# Swapping side chains on a nanobody against RelE

The starting design is a 112-residue nanobody, modelled against the helices and an exposed strand of RelE, the toxin of a bacterial addiction module.

Target sequence: MLEIKVEKSFQKDIQRDKKSGKYKDEEFDELKSIIQKLQNNEEIDKKYKRHPLKGTMLELESIHIKNDWLLIFAIEGTFLTLIMLGKHTQVYKKYK

Starting nanobody: EVQLVESGGGLVQAGGSLRLSCVASGITLKDEAMAWYRQPPGNERDWVATITIFQTSYADSVKGRFTVSRDNAKNTLYLQMNSLEPEDTATYYCWDNVARIWGQGTLVTVSS

Here is the predicted structure of the unmutated complex.
Amino acid sequence: MLEIKVEKSFQKDIQRDKKSGKYKDEEFDELKSIIQKLQNNEEIDKKYKRHPLKGTMLELESIHIKNDWLLIFAIEGTFLTLIMLGKHTQVYKKYK
Amino acid sequence: EVQLVESGGGLVQAGGSLRLSCVASGITLKDEAMAWYRQPPGNERDWVATITIFQTSYADSVKGRFTVSRDNAKNTLYLQMNSLEPEDTATYYCWDNVARIWGQGTLVTVSS
Repeated sequence: MLEIKVEKSFQKDIQRDKKSGKYKDEEFDELKSIIQKLQNNEEIDKKYKRHPLKGTMLELESIHIKNDWLLIFAIEGTFLTLIMLGKHTQVYKKYK
Repeated sequence: EVQLVESGGGLVQAGGSLRLSCVASGITLKDEAMAWYRQPPGNERDWVATITIFQTSYADSVKGRFTVSRDNAKNTLYLQMNSLEPEDTATYYCWDNVARIWGQGTLVTVSS
């Protein structure tokens, strides 16, 4: 099972999204399930559109929890690093 | 000054239980990604458990026996350890996964 690292950006993103009222508890449960599967090296359902982000120094990956709600993460050795969470505009603005 | 201070360690018989506490000062633990690690005598630090704003996760060796929780009003992280075994003997450290700050540790000794 992978060890979780949390970046400050993810910490701020999840706090923002919990306060916003835009996402239901079910959607946060869905995010939790995806992270647990990643920790266990389990298959992610194709509907979540898991794919690498090209043009980065790190092997960053993206998962769509919803069409415009993305988890950005990296798997390196035994670590799962949670990097960013948000809409395309929010993520790409920080990713720059 | 930011500090994490663990307590609640001690000597316990195999099959017993302990609850460890980690009190934070200079930072607020609410919603902070926090973890417990342990260092068995003569060995490296091993990951035990992580708590984030929305989930907990556990090393396979402690699943079903250990529970991480927090009390935001007391700014305290807890590790409830049940069904303790001699291999759980270690110094236990709390870790702020975001600020990357270690506590000083608390010793747990499990006798057979």

Every structure and binding outcome here is computed, and none is measured. Numbering runs sequentially along each chain, without an antibody scheme.

The nanobody's CDR2 loop lies against the helices, with Phe54 among target Phe10, Ile14, Leu31, Lys32 and Ile35. In CDR3, Asn97 hydrogen bonds to the target strand at Ile4 and Val6. CDR1 reaches target Gln11, while framework residues Tyr37 and Trp47 meet target Glu3.

Each design below alters the best design so far, and its swaps carry forward only if it comes out ahead.

## I53E+S57Q

In CDR2, Ile53 rests against target Ile14 and Lys18, and Ser57 hydrogen bonds to target Gln39. How does this design stack up against the start?

Prediction: Far behind it.

No reliable pose emerges. Glutamine may be too long to reproduce serine's hydrogen bond, but the two effects cannot be separated.

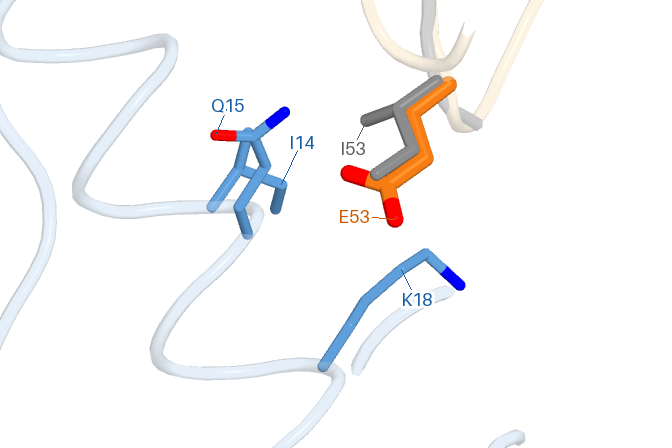
I53E overlaid on the earlier pose, with the old side chain gray, the new one orange, and target Ile14, Gln15 and Lys18 blue. These views use one predicted model apiece and draw its polar contacts as dashes; some don't hold up in repeat predictions, and the text doesn't count them.

## E32Y+I53D

Glu32 in CDR1 grazes target Gln11, while Ile53 meets target Ile14 and Lys18. Would this design bind less well than the start?

Prediction: Yes, much less well.

Its placement is uncertain. Aspartate offers little nonpolar surface for target Ile14, which may matter, as may tyrosine's bulk.

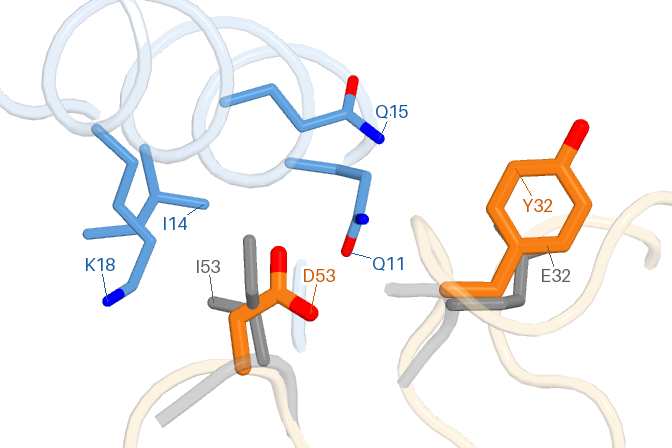
E32Y+I53D overlaid on the earlier pose, beside target Gln11, Ile14, Gln15 and Lys18.

## A33P+T52L

Ala33 in CDR1 sits against target Val6, which Thr52 in CDR2 only brushes. Is binding tighter, looser or the same?

Prediction: Tighter.

Pro33 keeps the contact with target Val6 and adds Gln11, while Leu52 reaches target Ile4. Extra hydrocarbon probably suits these nonpolar strand residues, and proline may steady its loop. Neither swap can take sole credit, and both carry forward.

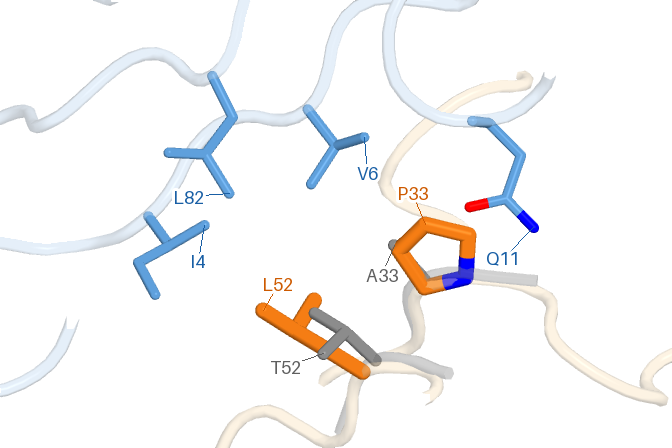
A33P+T52L with target Ile4, Val6, Gln11 and Leu82.

## V98I+A99L

In CDR3, Val98 nestles among target Val6, Lys8 and Gln11, while Ala99 has no consistent partner. How does this pair compare with the best design so far?

Prediction: Far behind it.

The complex has no dependable arrangement. Both side chains grow, so crowding is one possible cause.

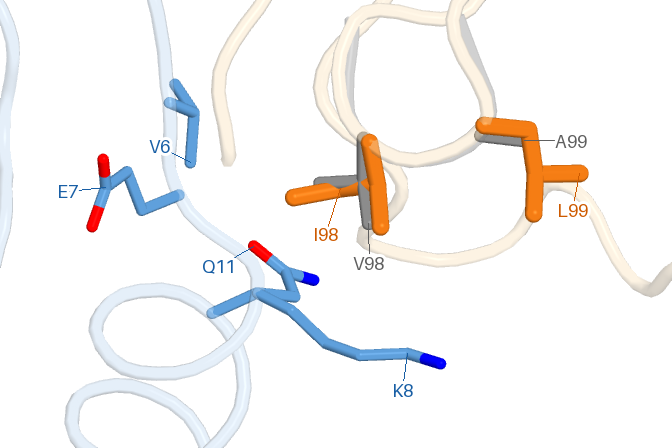
V98I+A99L overlaid on the earlier pose, near target Val6, Glu7, Lys8 and Gln11.

## D31I+V98T

Asp31 in CDR1 makes a backbone hydrogen bond to target Gln11, and Val98 touches target Val6, Lys8 and Gln11. Would these swaps weaken binding?

Prediction: Yes, greatly.

There is no trustworthy pose to inspect. Threonine replaces a valine methyl with a hydroxyl, perhaps spoiling nonpolar contact, while isoleucine could disturb CDR1.

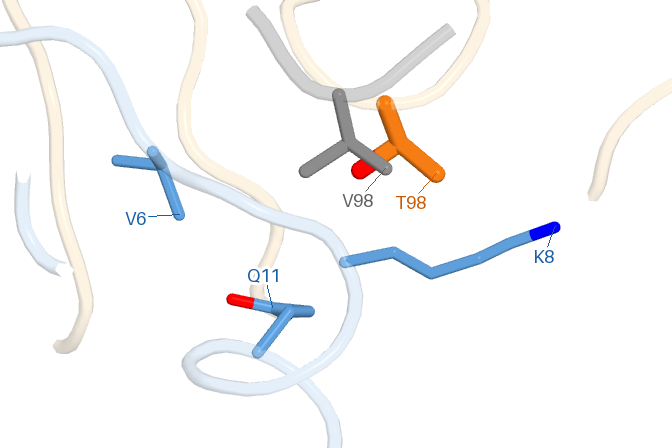
V98T overlaid on the earlier pose, among target Val6, Lys8 and Gln11.

## F54I+Y58I

In CDR2, Phe54 now contacts target Phe10, Ile14, Lys32 and Ile35, while Tyr58 skims target Met1. What is the verdict: tighter, looser or the same?

Prediction: Much looser.

The nanobody cannot be placed with confidence. Isoleucine is hydrophobic too, but may not fill the space between the helices as a phenyl ring does. Losing Tyr58 could also contribute.

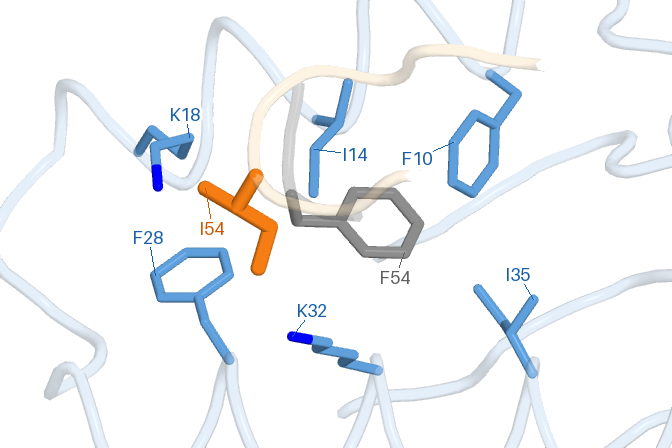
F54I overlaid on the earlier pose, with target residues including Phe10, Ile14, Lys32 and Ile35.

## I53E+Q55M

Ile53 leans on target Ile14 and Lys18. Nearby in CDR2, Gln55 touches target Lys32 and hydrogen bonds to target Gln39. Where does this pair stand against the best design so far?

Prediction: Ahead of it.

Glu53 retains only target Lys18, Met55 lies along target Lys32 and Ile35, and Phe54 regains target Leu31. Methionine's flexible, nonpolar chain may suit this helix, and glutamate may benefit from lysine's positive charge. Both swaps carry forward. I53E also appeared in the first design, so its partner swap or background seems to matter.

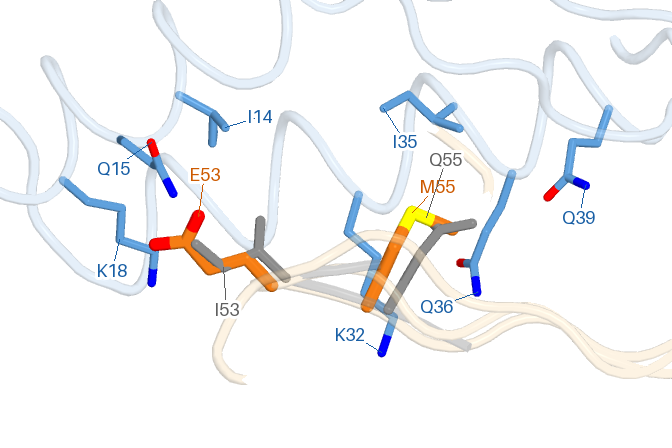
I53E+Q55M with target residues including Ile14, Lys18, Lys32, Ile35 and Gln39.

## T56S+V98T

Thr56 in CDR2 just reaches target Gln36, and Val98 fits against target Val6, Lys8 and Gln11. Would this design bind less well than the best so far?

Prediction: Yes, less well.

Ser56 makes no lasting contact, and Thr98 only grazes target Gln11. Hydrogen bonds from Asp31 to target Gln11 and from Asn97 to target Ile4 disappear, suggesting that valine helps seat other parts of the interface.

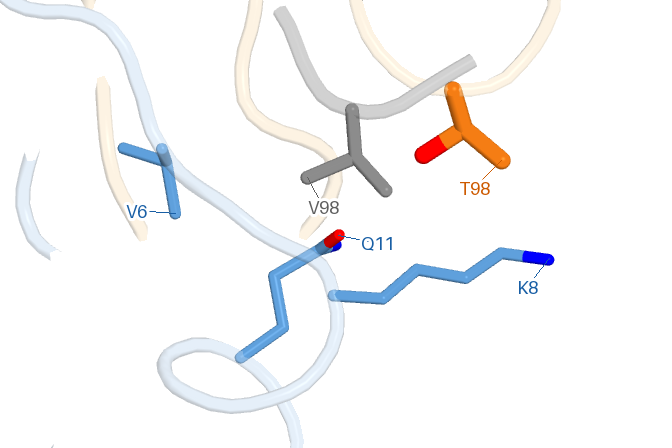
V98T with target Val6, Lys8 and Gln11.

## D31K+S57G

Asp31 has its backbone hydrogen bond to target Gln11, while Ser57 now only brushes target Ile4 and Gln39. Tighter, looser or unchanged?

Prediction: Far looser.

No clear binding mode appears. A positive charge may be unwelcome near the target's lysine-rich helix, and glycine could make CDR2 too flexible.

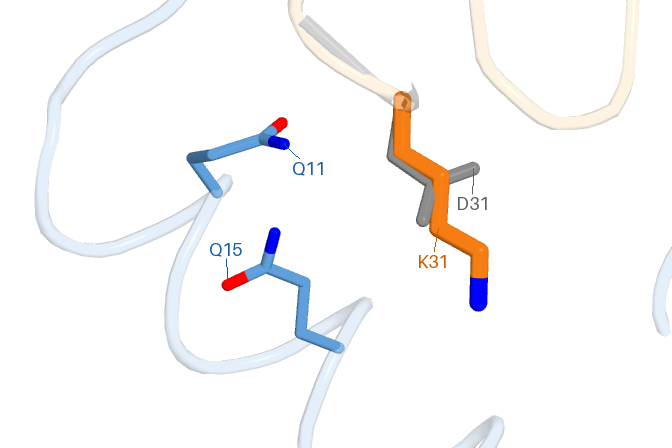
D31K overlaid on the earlier pose, beside target Gln11 and Gln15.

## M55Q+N97I

Met55 rests on target Lys32 and Ile35. Asn97 touches target Val6 and hydrogen bonds to the target backbone at Ile4 and Val6. How does this pair stack up against the best design so far?

Prediction: Far behind it.

Gln55 keeps methionine's partners, and Glu53 gains a salt bridge to target Lys18. Ile97 meets target Lys5 and Val6 without hydrogen bonding, and the binder's Arg100 loses its bond to the target Val6 backbone. Branched isoleucine may compensate poorly for those bonds, though giving up methionine could also matter.

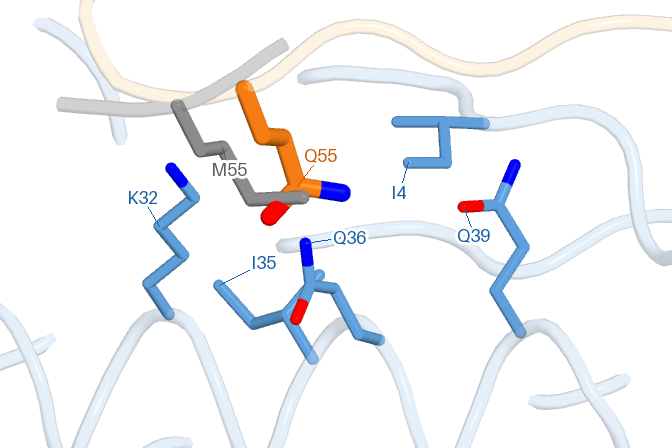
M55Q with target Ile4, Lys32, Ile35, Gln36 and Gln39.

## P33Q+R100K

Pro33 contacts target Val6 and Gln11, and Arg100 in CDR3 hydrogen bonds to the backbone of target Val6. Would swapping them weaken binding?

Prediction: Yes, by a wide margin.

Gln33 bonds to the target backbone at Ile4 and Val6, but Asn97 loses its own bond to target Ile4, and Lys100 finds no steady partner. Glutamine may compete with asparagine for the strand, while lysine preserves arginine's charge without its reach.

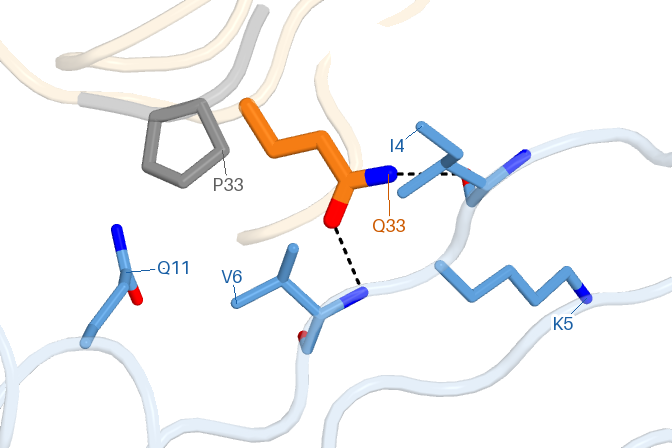
P33Q with target Ile4, Lys5, Val6 and Gln11.

## A59F+N97F

Ala59 in CDR2 skims target Met1, while Asn97 bonds to the target strand at Ile4 and Val6. Is the result tighter, looser or the same?

Prediction: About the same.

Phe59 still only skims target Met1. Phe97 lies against target Lys5 and Val6, and the hydrogen bonds from binder positions 97 and 100 vanish. A broad ring may repay that loss through packing. Neither swap is kept.

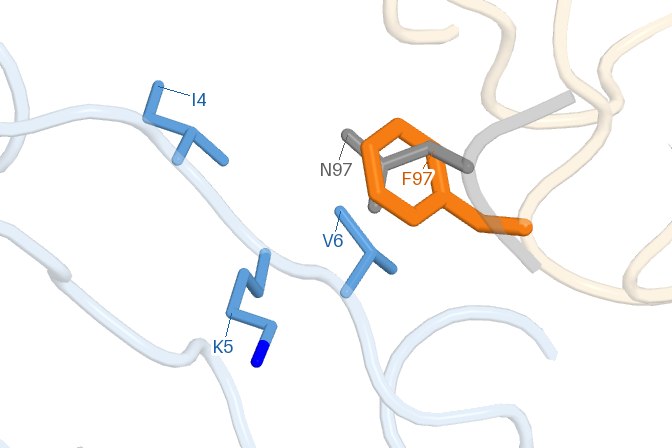
N97F with target Ile4, Lys5 and Val6.

## E53L+F54W

Glu53 touches target Lys18, and Phe54 sits among target Phe10, Ile14, Leu31, Lys32 and Ile35. How does this design compare with the best so far?

Prediction: Roughly level.

The pose changes, with Leu53 against target Ile14 and Lys32, and Trp54 against target Lys32, Ile35 and Gln36. The two may share the job of covering the helices' nonpolar surface. The best design so far stands.

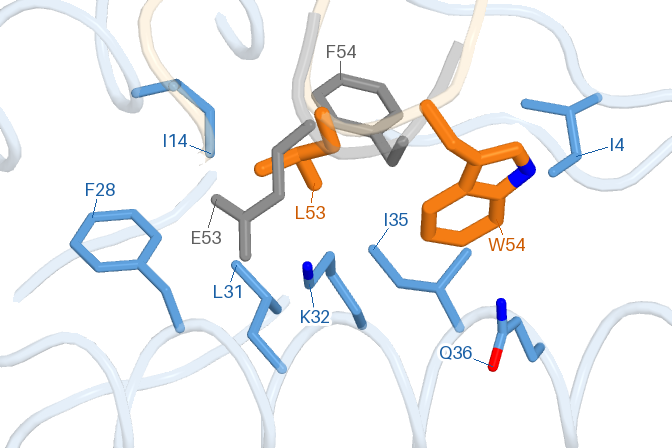
E53L+F54W with the old binder overlaid on the new pose, near target Ile14, Lys32, Ile35 and Gln36.

## E53F+N97Q

Glu53 lies beside target Lys18, and Asn97 holds the target backbone at Ile4 and Val6. Would this design bind less well?

Prediction: Yes, far less well.

In a different pose, Phe53 takes target Ile14, Leu31, Lys32 and Ile35, previously partners of the binder's Phe54. Gln97 makes a backbone hydrogen bond to target Gln15. The added ring may favor a position that pulls CDR3 off the strand.

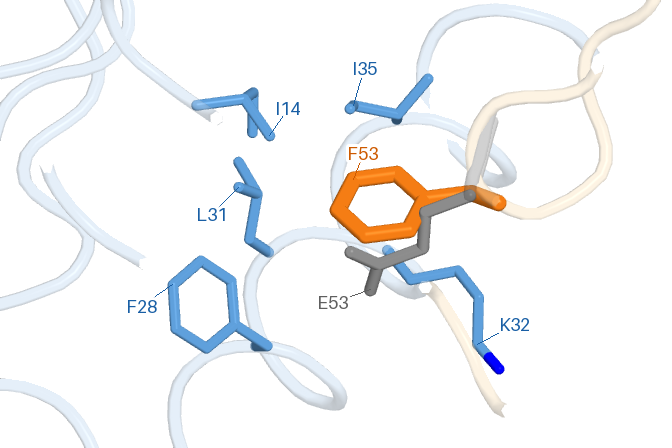
E53F with the old binder overlaid on the new pose, among target Ile14, Phe28, Leu31, Lys32 and Ile35.

## E32G+S57N

Glu32 lightly touches target Gln11, as Ser57 does target Ile4 and Gln39. What is the verdict: tighter, looser or the same?

Prediction: Much looser.

No convincing pose results, and such faint original contacts do not explain why. A change in loop shape is one possibility.

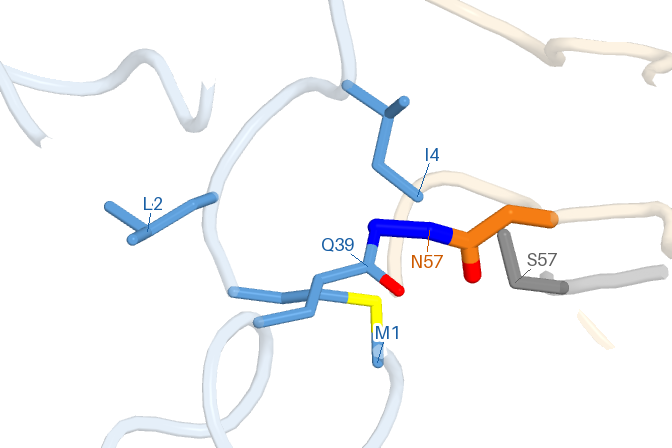
S57N with target Met1, Leu2, Ile4 and Gln39.

## E53T+V98N

Glu53 contacts target Lys18, while Val98 sits against target Val6, Lys8 and Gln11. Where does this pair land relative to the best design so far?

Prediction: Behind it.

Thr53 only brushes target Ile14 and Lys18. Asn98 gains a hydrogen bond to target Gln11, but those from Asn97 to target Ile4 and from Arg100 to target Val6 are lost. A polar residue at 98 again seems to unsettle CDR3.

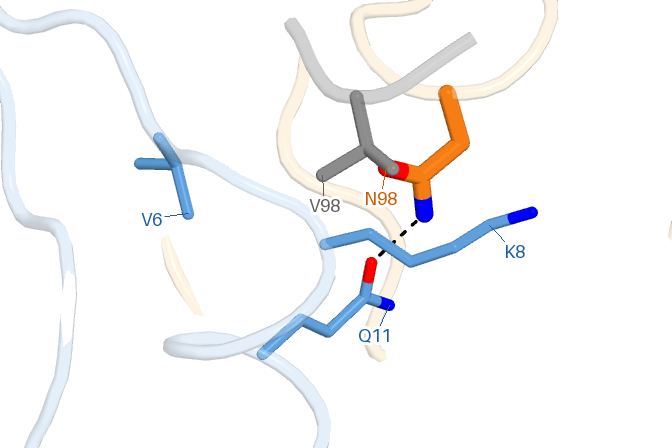
V98N with target Val6, Lys8 and Gln11.

## E53D+M55T

Glu53 meets target Lys18, and Met55 spans target Lys32 and Ile35. Would shorter side chains here weaken binding?

Prediction: Yes, greatly.

Asp53 forms a salt bridge with target Lys18, and Thr55 touches target Lys32 and hydrogen bonds to target Gln36. However, position 55 loses target Ile35, Phe54 loses target Leu31, Trp47 loses target Met1, and Val98 loses target Val6. The polar gains apparently cannot replace that nonpolar packing.

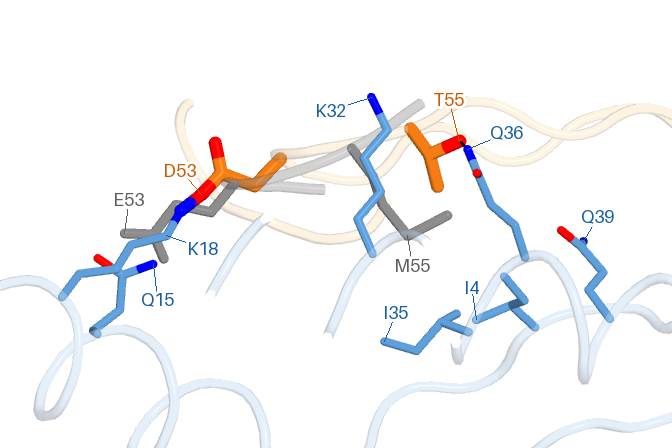
E53D+M55T with target residues including Lys18, Lys32, Ile35 and Gln36.

## E32R+N97H

Glu32 grazes target Gln11, and Asn97 bonds to the target backbone at Ile4 and Val6. Tighter, looser or unchanged?

Prediction: Looser.

Arg32 still only grazes target Gln11. His97 rests on target Lys5 and Val6 without asparagine's hydrogen bonds, and Arg100 loses its bond too. Phe97 made similar contacts in a design that held level, so contacts alone do not explain the drop.

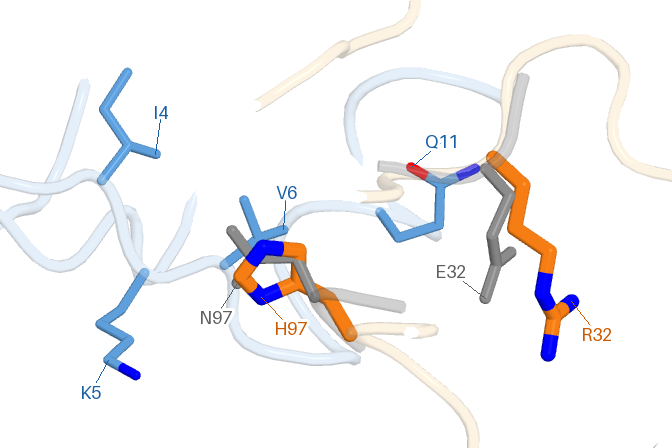
E32R+N97H with target Ile4, Lys5, Val6 and Gln11.

## A33P+T52L+I53E+Q55M

The best design overall carries these four swaps. It is predicted to bind far better than the start, with moderate confidence in the modelled interface.

Final nanobody: EVQLVESGGGLVQAGGSLRLSCVASGITLKDEPMAWYRQPPGNERDWVATILEFMTSYADSVKGRFTVSRDNAKNTLYLQMNSLEPEDTATYYCWDNVARIWGQGTLVTVSS

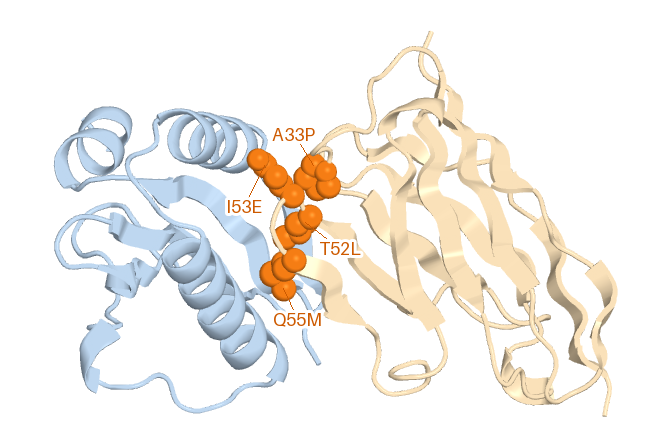
The final complex, with the target pale blue, the binder pale orange, and the side chains changed by A33P+T52L+I53E+Q55M as orange spheres.

## What RelE wants from a binder

On the helices, the predictions favor an aromatic ring at binder position 54, a long nonpolar side chain at 55 over target Lys32 and Ile35, and, in that setting, glutamate at 53 beside target Lys18. On the strand, they favor nonpolar cover for target Ile4 and Val6 from Pro33, Leu52 and a compact Val98, with Asn97 and Arg100 hydrogen bonding to the target backbone. Phenylalanine may be tolerated at 97. The binder's Asp31, Tyr37 and Trp47 complete the interface at target Gln11, Glu3 and Met1.

The predictions disfavor polar residues at 98 and trading nonpolar packing for an extra hydrogen bond or salt bridge. Every design that replaces Asp31 or Ser57 also falls far behind. Because all the swaps come in pairs, each preference at a single position remains an inference.